# Tuning a nanobody against an SCP2 domain protein

The target is an SCP2 sterol-binding domain-containing protein from Glycomycetaceae.

Target sequence: MATVAECRQILEKMVGSADSKVEKYEGLKDFKRSLVCDITDLGVSFRGVIDDGRFSNLDEGDDPDAEVRMSIASDDLVKVKKKELSPAKALLTGKVKIKASVKDLNRLRKALKVD

Starting nanobody, numbered sequentially along the chain: QVQLVESGGGLVQAGGSLRLSCAASGRNFIRYANGWFRQAPGKEREIVGAIYWRSGSTYYADSVRGRVTISRDYAQNTVYLQMNSLKPEDTAVYYCAALVMEYDPETGLAIIELYWGQGTQVTVSS

Folding the sequences together gives this model.
């Protein structure tokens, strides 16, 4: 079980980082959406914007109007950062859930290479 | 709303074979992939293998590679796990899982998540 501070650090390193180009997904070009990431075992949320496959404008808190909502446990977020768990495998093993419009989910599914 | 029902479990002698089935039913969902998982007593649930619904591509865990095959039947909306050369260490509850988009036609919102069946017991005697 990771801490709220560790989860924030992981997400902050994804925000605006040039060396995070490996985290930019080609299928998400021109995909700009508000996003909430719920850390399920800690009971906290992070909000921001996904833009060209990057999570930016990070802040702690909920956004009930977020266009995309996803959930992950703190330990699994650490595994994703360490590249021990790919986004596609996280979906296939039930570690991540994603809620959005059908159109947006199809874009995200293709970008994450889940069939 | 999606329901998964496993069948085909039972008692089998070591070296034997067994075929598990997983039937999916429900409305307002699109299937992307199916997985087979197992949980032995006192152990964590582990993936056995998976099949992508559209492409038919498969993945198998190293512990079972060469001994299992996953296949699908579009018409029956069913996924199969064929297990051969069974060992006592294959004894576990086997779970079917499906990665689906479940969609609400009234709101247009949907969720992608993994849905689980209830499990079926496989027991391999020496």
């Amino acid at each position: 079980m990771a801490t709220v501070a560790e989860c924030r650090q992981i997400l902050e390193k994804m925000v605006g980082s040039a060396d995070s180009k490996v985290e930019k997904y080609e299928g998400l070009k021109d995909f700009k959406r508000s996003l909430v990431c719920d850390i399920t075992d800690l009971g906290v949320s992070f909000r921001g914007v996904i833009d060209d496959g990057r999570f930016s404008n990070l802040d702690e808190g909920d956004d009930p109007d977020a266009e995309v909502r996803m959930s992950i446990a703190s330990d699994d977020l650490v595994k994703v950062k360490k590249k021990e768990l790919s986004p596609a495998k996280a979906l296939l093993t039930g570690k991540v859930k994603i809620k959005a419009s059908v159109k947006d989910l199809n874009r995200l599914r293709k970008a994450l290479k889940v069939d | 709303q999606v329901q998964l029902v496993e069948s085909g479990g039972g008692l089998v002698q070591a070296g034997g074979s067994l075929r598990l089935s997983c039937a999916a039913s429900g409305r307002n969902f699109i299937r992307y992939a199916n997985g087979w998982f197992r949980q032995a007593p006192g152990k964590e649930r582990e993936i056995v293998g998976a099949i992508y619904w559209r492409s038919g591509s498969t993945y198998y865990a190293d512990s079972v590679r060469g001994r299992v095959t996953i296949s699908r039947d579009y018409a029956q909306n069913t996924v199969y796990l064929q297990m051969n050369s069974l060992k006592p260490e294959d004894t576990a509850v086997y779970y079917c899982a499906a990665l689906v988009m479940e969609y609400d036609p009234e709101t247009g919102l949907a969720i992608i998540e993994l849905y689980w069946g209830q499990g079926t017991q496989v027991t391999v005697s020496s």

Every structure and outcome here reflects a computed view of the interface, not a laboratory measurement.

## CDR3 along the target's strand

Step 1 changes the binder's isoleucine 112 to leucine, in CDR3. The isoleucine makes a backbone hydrogen bond with target Ile98 and rests against target Leu105. Against the running best, here the starting design, the substitution likely wins on binding by a wide margin, and it is carried forward.

Leucine keeps both interactions and also reaches target Leu91, while binder Glu113 loses its salt bridge to target Lys97. Moving the side chain's branch one carbon outward probably improves its fit between the target's helical leucines.

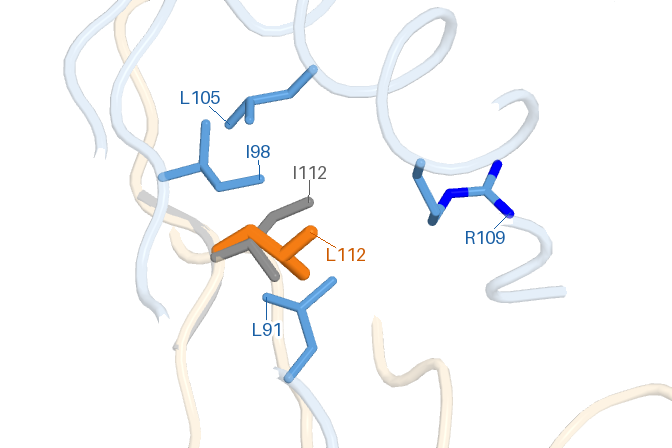
Isoleucine 112 to leucine, with the old side chain in gray, the new one in orange, and target Leu91, Ile98, Leu105 and Arg109 in blue. Dashes in these pictures mark polar contacts in a single prediction; some don't hold up in repeat predictions, and the text doesn't count them.

Step 2 changes alanine 110 to glycine in CDR3. The alanine pairs its backbone with target Ala100 and touches target Val102. The variant is predicted to perform better than the running best, and the glycine is kept.

The backbone bond survives, the Val102 contact goes, and neighboring binder Leu109 now meets target Ser101. Removing the methyl group may let the loop settle more comfortably along the target's strand.

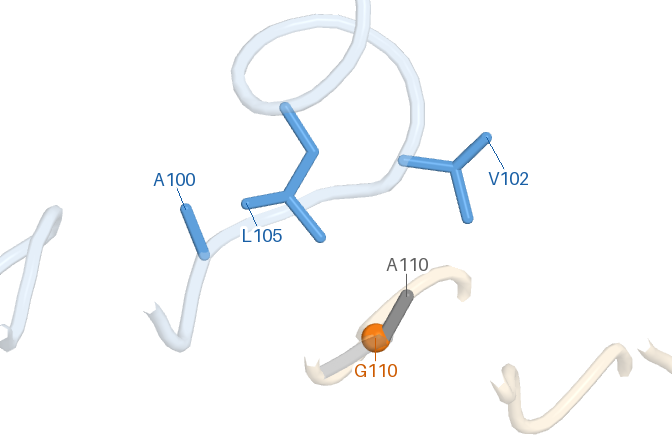
Alanine 110 to glycine, beside target Ala100, Val102 and Leu105.

## CDR1 and the strand-facing loop

Step 3 changes tyrosine 32 to aspartate in CDR1. The tyrosine hydrogen-bonds to target Asn106 and lies against target Arg109. Benchmarked against the running best, the variant ranks about equally for predicted binding and is not adopted.

Aspartate forms a salt bridge with Arg109 but gives up the Asn106 bond, and binder Arg54 now sits near that same positively charged arginine. The gains and costs plausibly cancel.

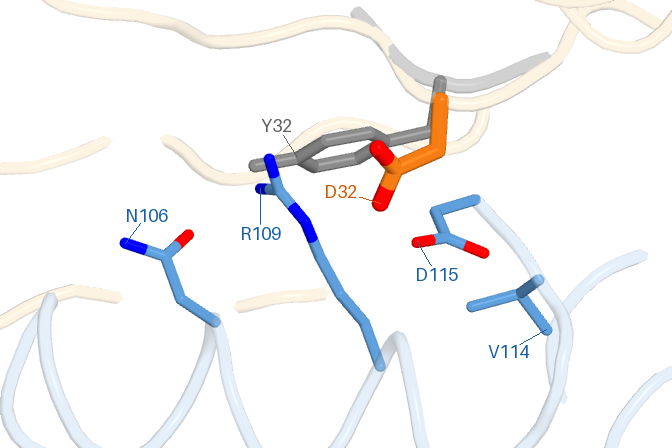
Tyrosine 32 to aspartate, with target Asn106, Arg109, Val114 and Asp115.

Step 4 changes the binder's glycine 110 to leucine. The glycine's contact is its backbone bond to target Ala100. Against the running best, this substitution likely loses heavily on binding.

The prediction yields no reliable placement of the binder, so there are no new contacts to read. A bulky side chain may keep the two backbones from pairing.

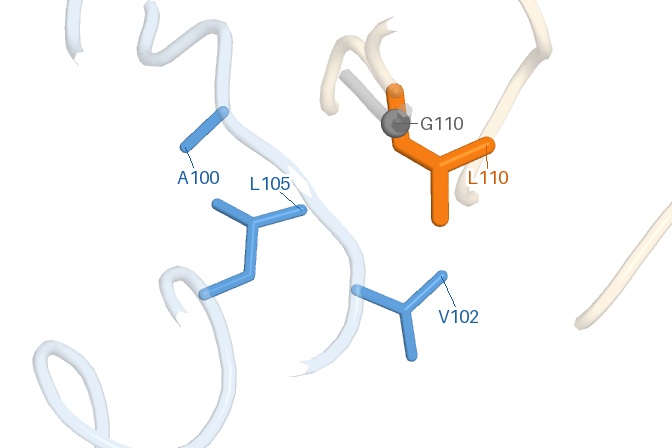
Glycine 110 to leucine, near target Ala100, Val102 and Leu105.

Step 5 changes glutamate 113 to glutamine in CDR3, where the glutamate leans on target Lys97. The variant is expected to perform on par with the running best, so glutamate stays.

Glutamine touches the same lysine. The salt bridge here disappeared in step 1, which may explain why removing the charge makes little difference.

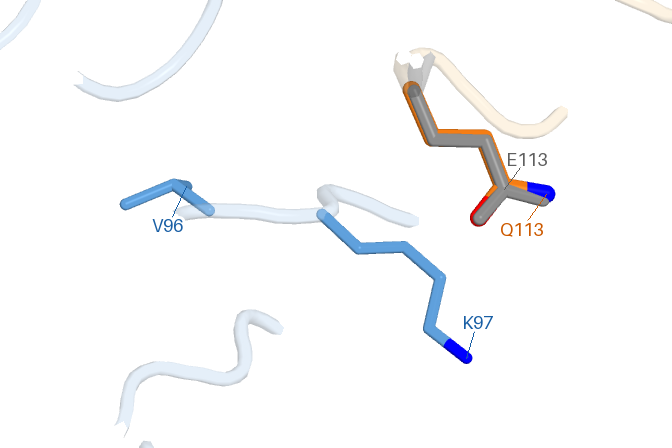
Glutamate 113 to glutamine, next to target Val96 and Lys97.

Step 6 makes four CDR3 substitutions: leucine 99 to aspartate, tyrosine 103 to proline, glycine 108 to glutamate and glycine 110 to lysine. On the target, the leucine touches Leu91 and Leu92, the tyrosine touches Val102, and the glycines bond to the backbones of Val102 and Ala100, respectively. Benchmarked against the running best, the variant ranks far lower for predicted binding.

No dependable complex emerges. A charge against nonpolar leucines, a proline's backbone restriction and a long side chain at binder position 110 are all possible causes, which this step cannot separate.

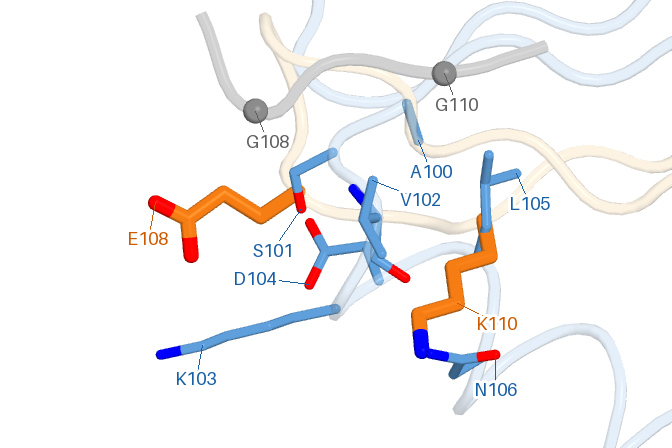
Glycine 110 to lysine and glycine 108 to glutamate, laid onto the earlier design's pose beside target residues Ala100 through Asn106.

Step 7 combines tyrosine 32 to aspartate in CDR1 with glutamate 102 to valine, glycine 108 to aspartate and leucine 109 to isoleucine in CDR3. Beforehand, the tyrosine meets target Asn106 and Arg109, the glutamate has no stable partner, the glycine bonds to target Val102, and the leucine touches target Ser101. Against the running best, the combination likely wins on binding, and all four substitutions are carried forward.

Binder Asp32 forms a salt bridge with target Arg109 and touches target Val114 and Asp115. Binder Ile109 spans target Lys99, Ala100 and Ser101, binder Asp108 retains the backbone bond, and the new valine finds no steady partner. Since Asp32 alone gives a tie, the gain probably needs at least one of the CDR3 changes, though none can be singled out.

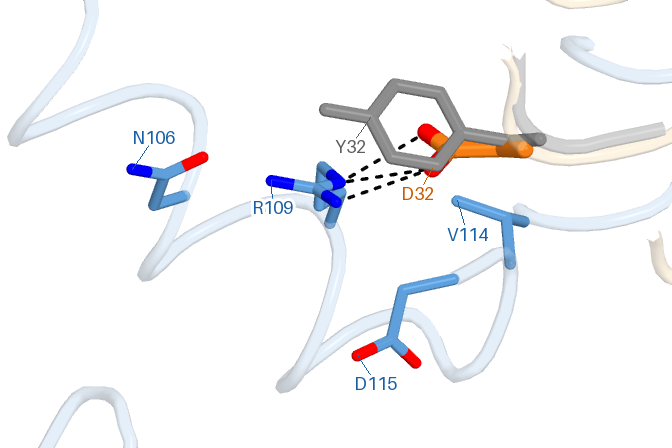
Tyrosine 32 to aspartate, among target Asn106, Arg109, Val114 and Asp115.

## The nonpolar patch and its charged rim

Step 8 changes leucine 99 to threonine in CDR3. The leucine now lies against target Leu91, Leu92 and Val114. The variant is predicted to perform far worse than the running best.

Threonine hydrogen-bonds to the backbone of target Leu91 but loses the leucine's packing. A hydrogen bond that must compete with water is probably poor compensation for buried nonpolar surface.

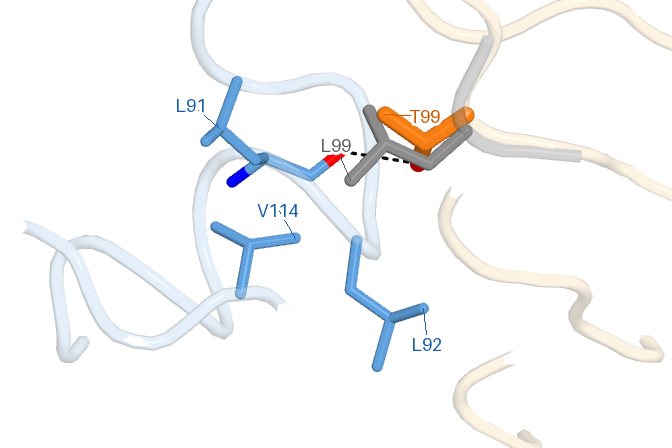
Leucine 99 to threonine, facing target Leu91, Leu92 and Val114.

Step 9 changes the binder's aspartate 32 to tyrosine, arginine 54 to lysine, aspartate 108 to asparagine and leucine 112 to tryptophan. Asp32 pairs with target Arg109, which also lies near Arg54 of CDR2. Asp108 bonds to target Val102, and the leucine meets target Leu91 and Ile98. Benchmarked against the running best, the variant ranks far lower for computed binding.

The salt bridge and the like-charge pairing both disappear, while the backbone bonds persist. Tryptophan touches a broad surface, including the target's Leu91, Leu105, Leu108, Leu112 and Val114. More contact need not mean a better fit: the ring may be too large, although the accompanying substitutions prevent a firm assignment.

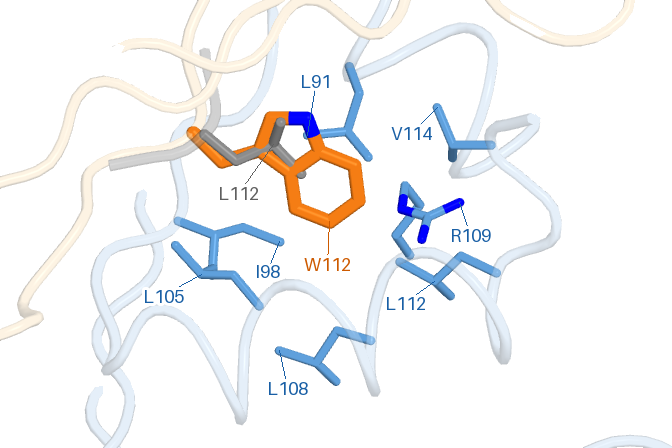
Leucine 112 to tryptophan, with the target's Leu91, Ile98, Leu105, Leu108, Arg109, Leu112 and Val114.

Step 10 changes aspartate 32 to serine in CDR1. The aspartate holds a salt bridge to target Arg109 and touches target Val114 and Asp115. Against the running best, serine likely ties on binding, and aspartate remains.

Serine hydrogen-bonds to Arg109, which binder Leu112 now also touches. Together with step 3, this suggests that the site accepts several kinds of polar group and does not require a charge.

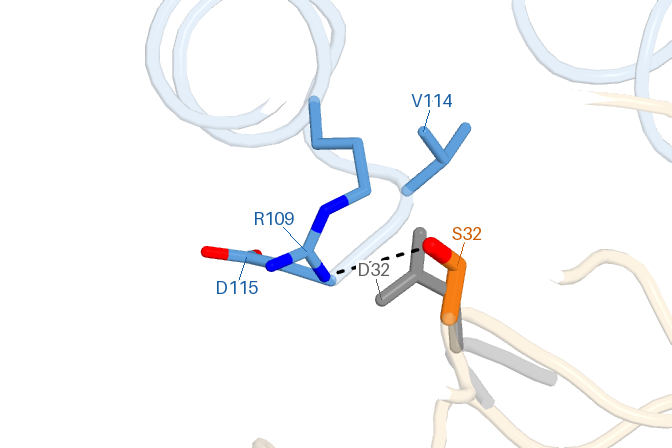
Aspartate 32 to serine, beside target Arg109, Val114 and Asp115.

## Where the strand meets the helices

Step 11 changes isoleucine 30 to leucine in CDR1, along with isoleucine 109 to threonine, glycine 110 to asparagine and isoleucine 111 to tyrosine in CDR3. Ile30 only grazes target Arg109, while the CDR3 residues line the target's strand from Lys99 to Ser101. The variant is expected to perform much worse than the running best.

Binder Asn110 keeps the backbone bond and touches target Val102, but binder Thr109 reaches only target Ala100. Binder Tyr111 stays on target Lys99, which gains a salt bridge from binder Asp104. Reduced packing by the threonine or crowding by the asparagine could outweigh that bridge, but neither is tested alone.

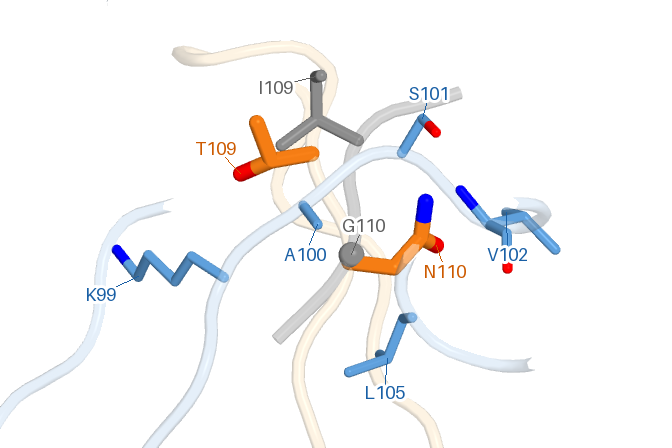
Glycine 110 to asparagine and isoleucine 109 to threonine, along target Lys99, Ala100, Ser101, Val102 and Leu105.

Step 12 changes leucine 112 to phenylalanine in CDR3. The leucine touches target Leu91 and pairs its backbone with target Ile98. Benchmarked against the running best, the variant ranks much lower for predicted binding.

Phenylalanine preserves those interactions and adds target Leu105 and Arg109. Elsewhere, binder Asp32 and Tyr52 lose some packing, while binder Arg54 gains a salt bridge to target Asp115. The rigid ring may shift the binder's seating, which would suggest that shape matters here as well as hydrophobicity.

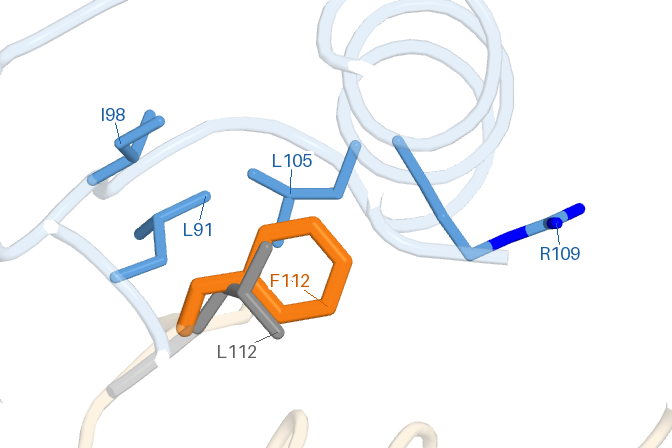
Leucine 112 to phenylalanine, among target Leu91, Ile98, Leu105 and Arg109.

Step 13 changes tyrosine 52 to valine and tyrosine 59 to arginine in CDR2, with glycine 110 to tyrosine and leucine 112 to glycine in CDR3. Tyr52 contacts target Leu92 and Val114, Tyr59 brushes target Lys89, and the CDR3 pair bonds to target Ala100 and Ile98. Against the running best, this set likely loses on binding by a large margin.

The binder's position becomes uncertain. Adding bulk at its position 110 while stripping the side chain from 112 plausibly hurts, and the CDR2 changes may contribute.

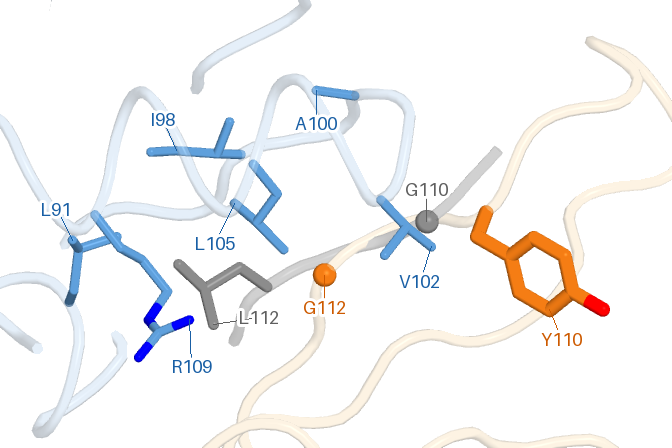
Leucine 112 to glycine and glycine 110 to tyrosine, with target Leu91, Ile98, Ala100, Val102, Leu105 and Arg109.

Step 14 changes the binder's tyrosine 59 to methionine, aspartate 108 to tyrosine, glycine 110 to glutamine and leucine 114 to valine. In that order, the old residues skim target Lys89, bond to target Val102, bond to target Ala100, and cover target Leu92 through Gly94. The variant is predicted to perform far worse than the running best.

Again the modelled arrangement is too uncertain to interpret. Glutamine is a reasonable suspect, given step 4, but its effect is not isolated.

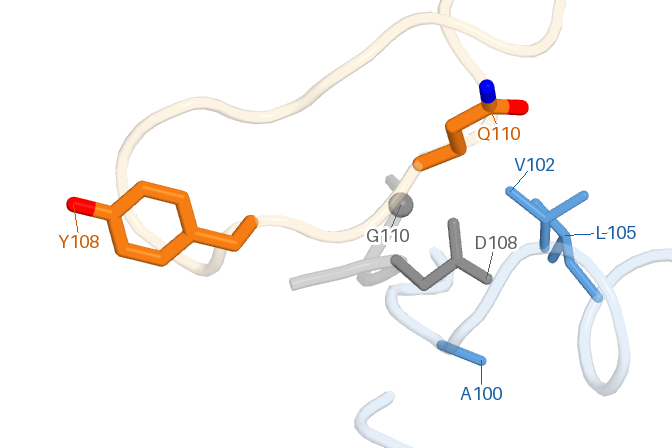
Glycine 110 to glutamine and aspartate 108 to tyrosine, near target Ala100, Val102 and Leu105.

Step 15 changes the binder's glycine 110 to leucine, this time with Asp108 and Ile109 beside it in CDR3. The glycine still pairs with the backbone of target Ala100. Benchmarked against the running best, the variant ranks far lower for modelled binding.

As in step 4, no trustworthy binding geometry appears. The apparent lack of room persists despite the new neighbors.

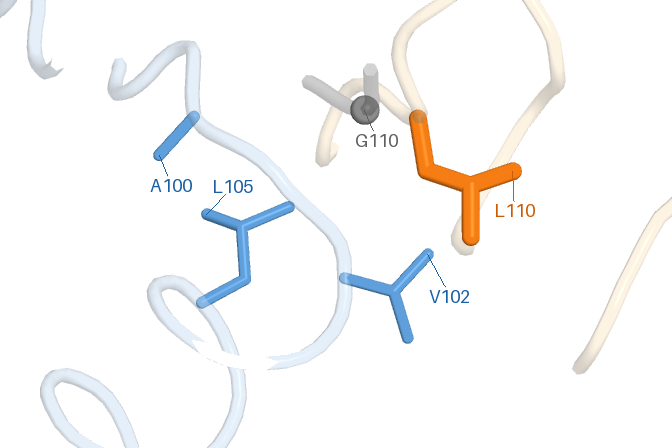
Glycine 110 to leucine, alongside target Ala100, Val102 and Leu105.

Step 16 changes the binder's glycine 110 to threonine, at the same backbone link to target Ala100. Against the running best, threonine likely loses badly on binding.

The binder cannot be placed with confidence. Threonine is smaller than leucine and generally suits strands, but it branches right next to the backbone, where space seems scarce.

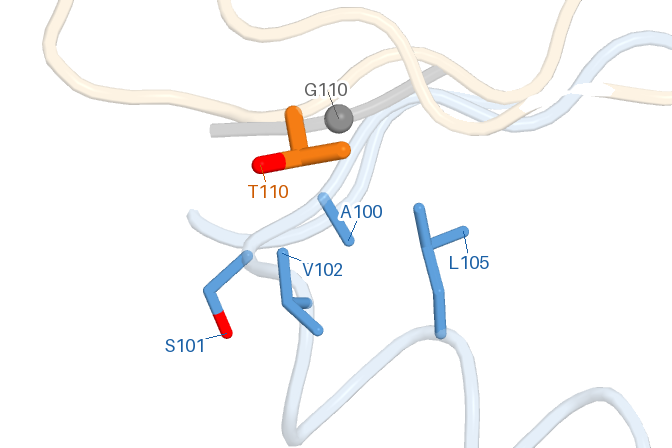
Glycine 110 to threonine, with target Ala100, Ser101, Val102 and Leu105.

## The surface around target Leu92

Step 17 changes leucine 114 to alanine in CDR3. The leucine lies across target Leu92, Thr93 and Gly94. The variant is expected to perform about as well as the running best, and leucine is retained.

Alanine touches only Leu92, but binder Trp116 now contacts target Thr93. That neighbor may make up for some of the lost packing.

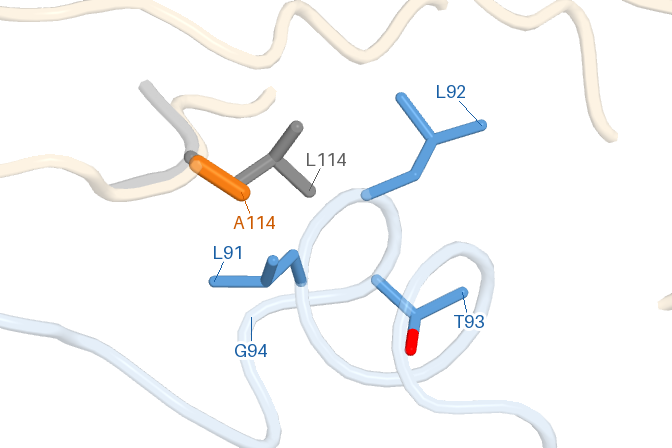
Leucine 114 to alanine, beside target Leu91, Leu92, Thr93 and Gly94.

Step 18 changes leucine 99 to tryptophan in CDR3, where the leucine sits against target Leu91, Leu92 and Val114. Benchmarked against the running best, the variant ranks far lower for predicted binding.

Tryptophan keeps Leu91 and Val114, but both it and binder Tyr52 lack contact with target Leu92, and binder Asp32 loses packing too. Read with step 8, this suggests a site suited to a medium-sized nonpolar side chain.

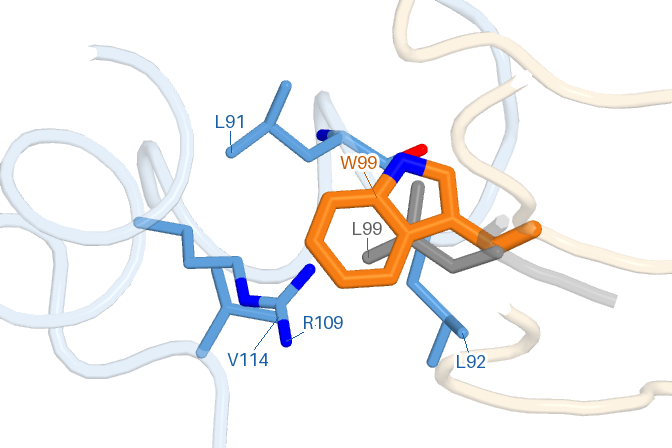
Leucine 99 to tryptophan, facing target Leu91, Leu92, Arg109 and Val114.

## The whole interface

The overall best design comes from step 7. It has a confidently modelled interface and is predicted to bind far better than the start. It carries tyrosine 32 to aspartate, glutamate 102 to valine, glycine 108 to aspartate, leucine 109 to isoleucine, alanine 110 to glycine and isoleucine 112 to leucine.

Final sequence: QVQLVESGGGLVQAGGSLRLSCAASGRNFIRDANGWFRQAPGKEREIVGAIYWRSGSTYYADSVRGRVTISRDYAQNTVYLQMNSLKPEDTAVYYCAALVMVYDPETDIGILELYWGQGTQVTVSS

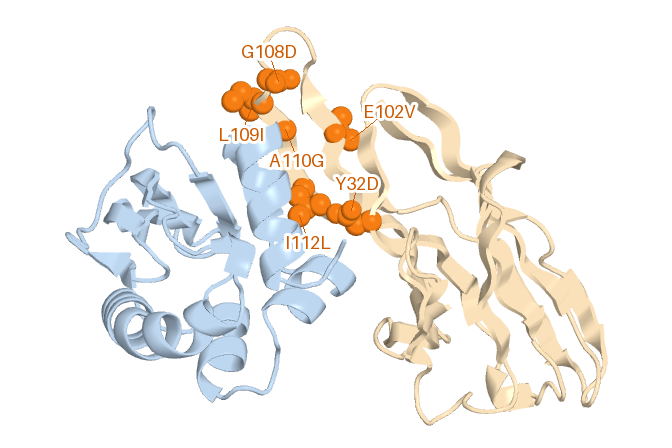
The final complex, with the target in pale blue, the binder in pale orange, and side chains that differ from the start as orange spheres.

The predictions favor a CDR3 that runs along the target's strand, with binder positions 108, 110 and 112 making backbone bonds to target Val102, Ala100 and Ile98. Glycine is preferred at 110, and alanine is workable. They also favor leucine at binder positions 99 and 112, against the nonpolar surface around target Leu91. The binder's Val102, Asp108 and Ile109 are supported only as a group, together with Asp32.

The rim looks more forgiving. Binder position 32 accepts tyrosine, aspartate or serine opposite target Arg109, position 113 accepts glutamate or glutamine, and position 114 accepts leucine or alanine.

The predictions argue against side chains larger than alanine at binder position 110, aromatic rings at 99 or 112, and a small polar residue at 99. On this target, they favor close backbone pairing and well-fitted aliphatic side chains over added bulk or extra salt bridges.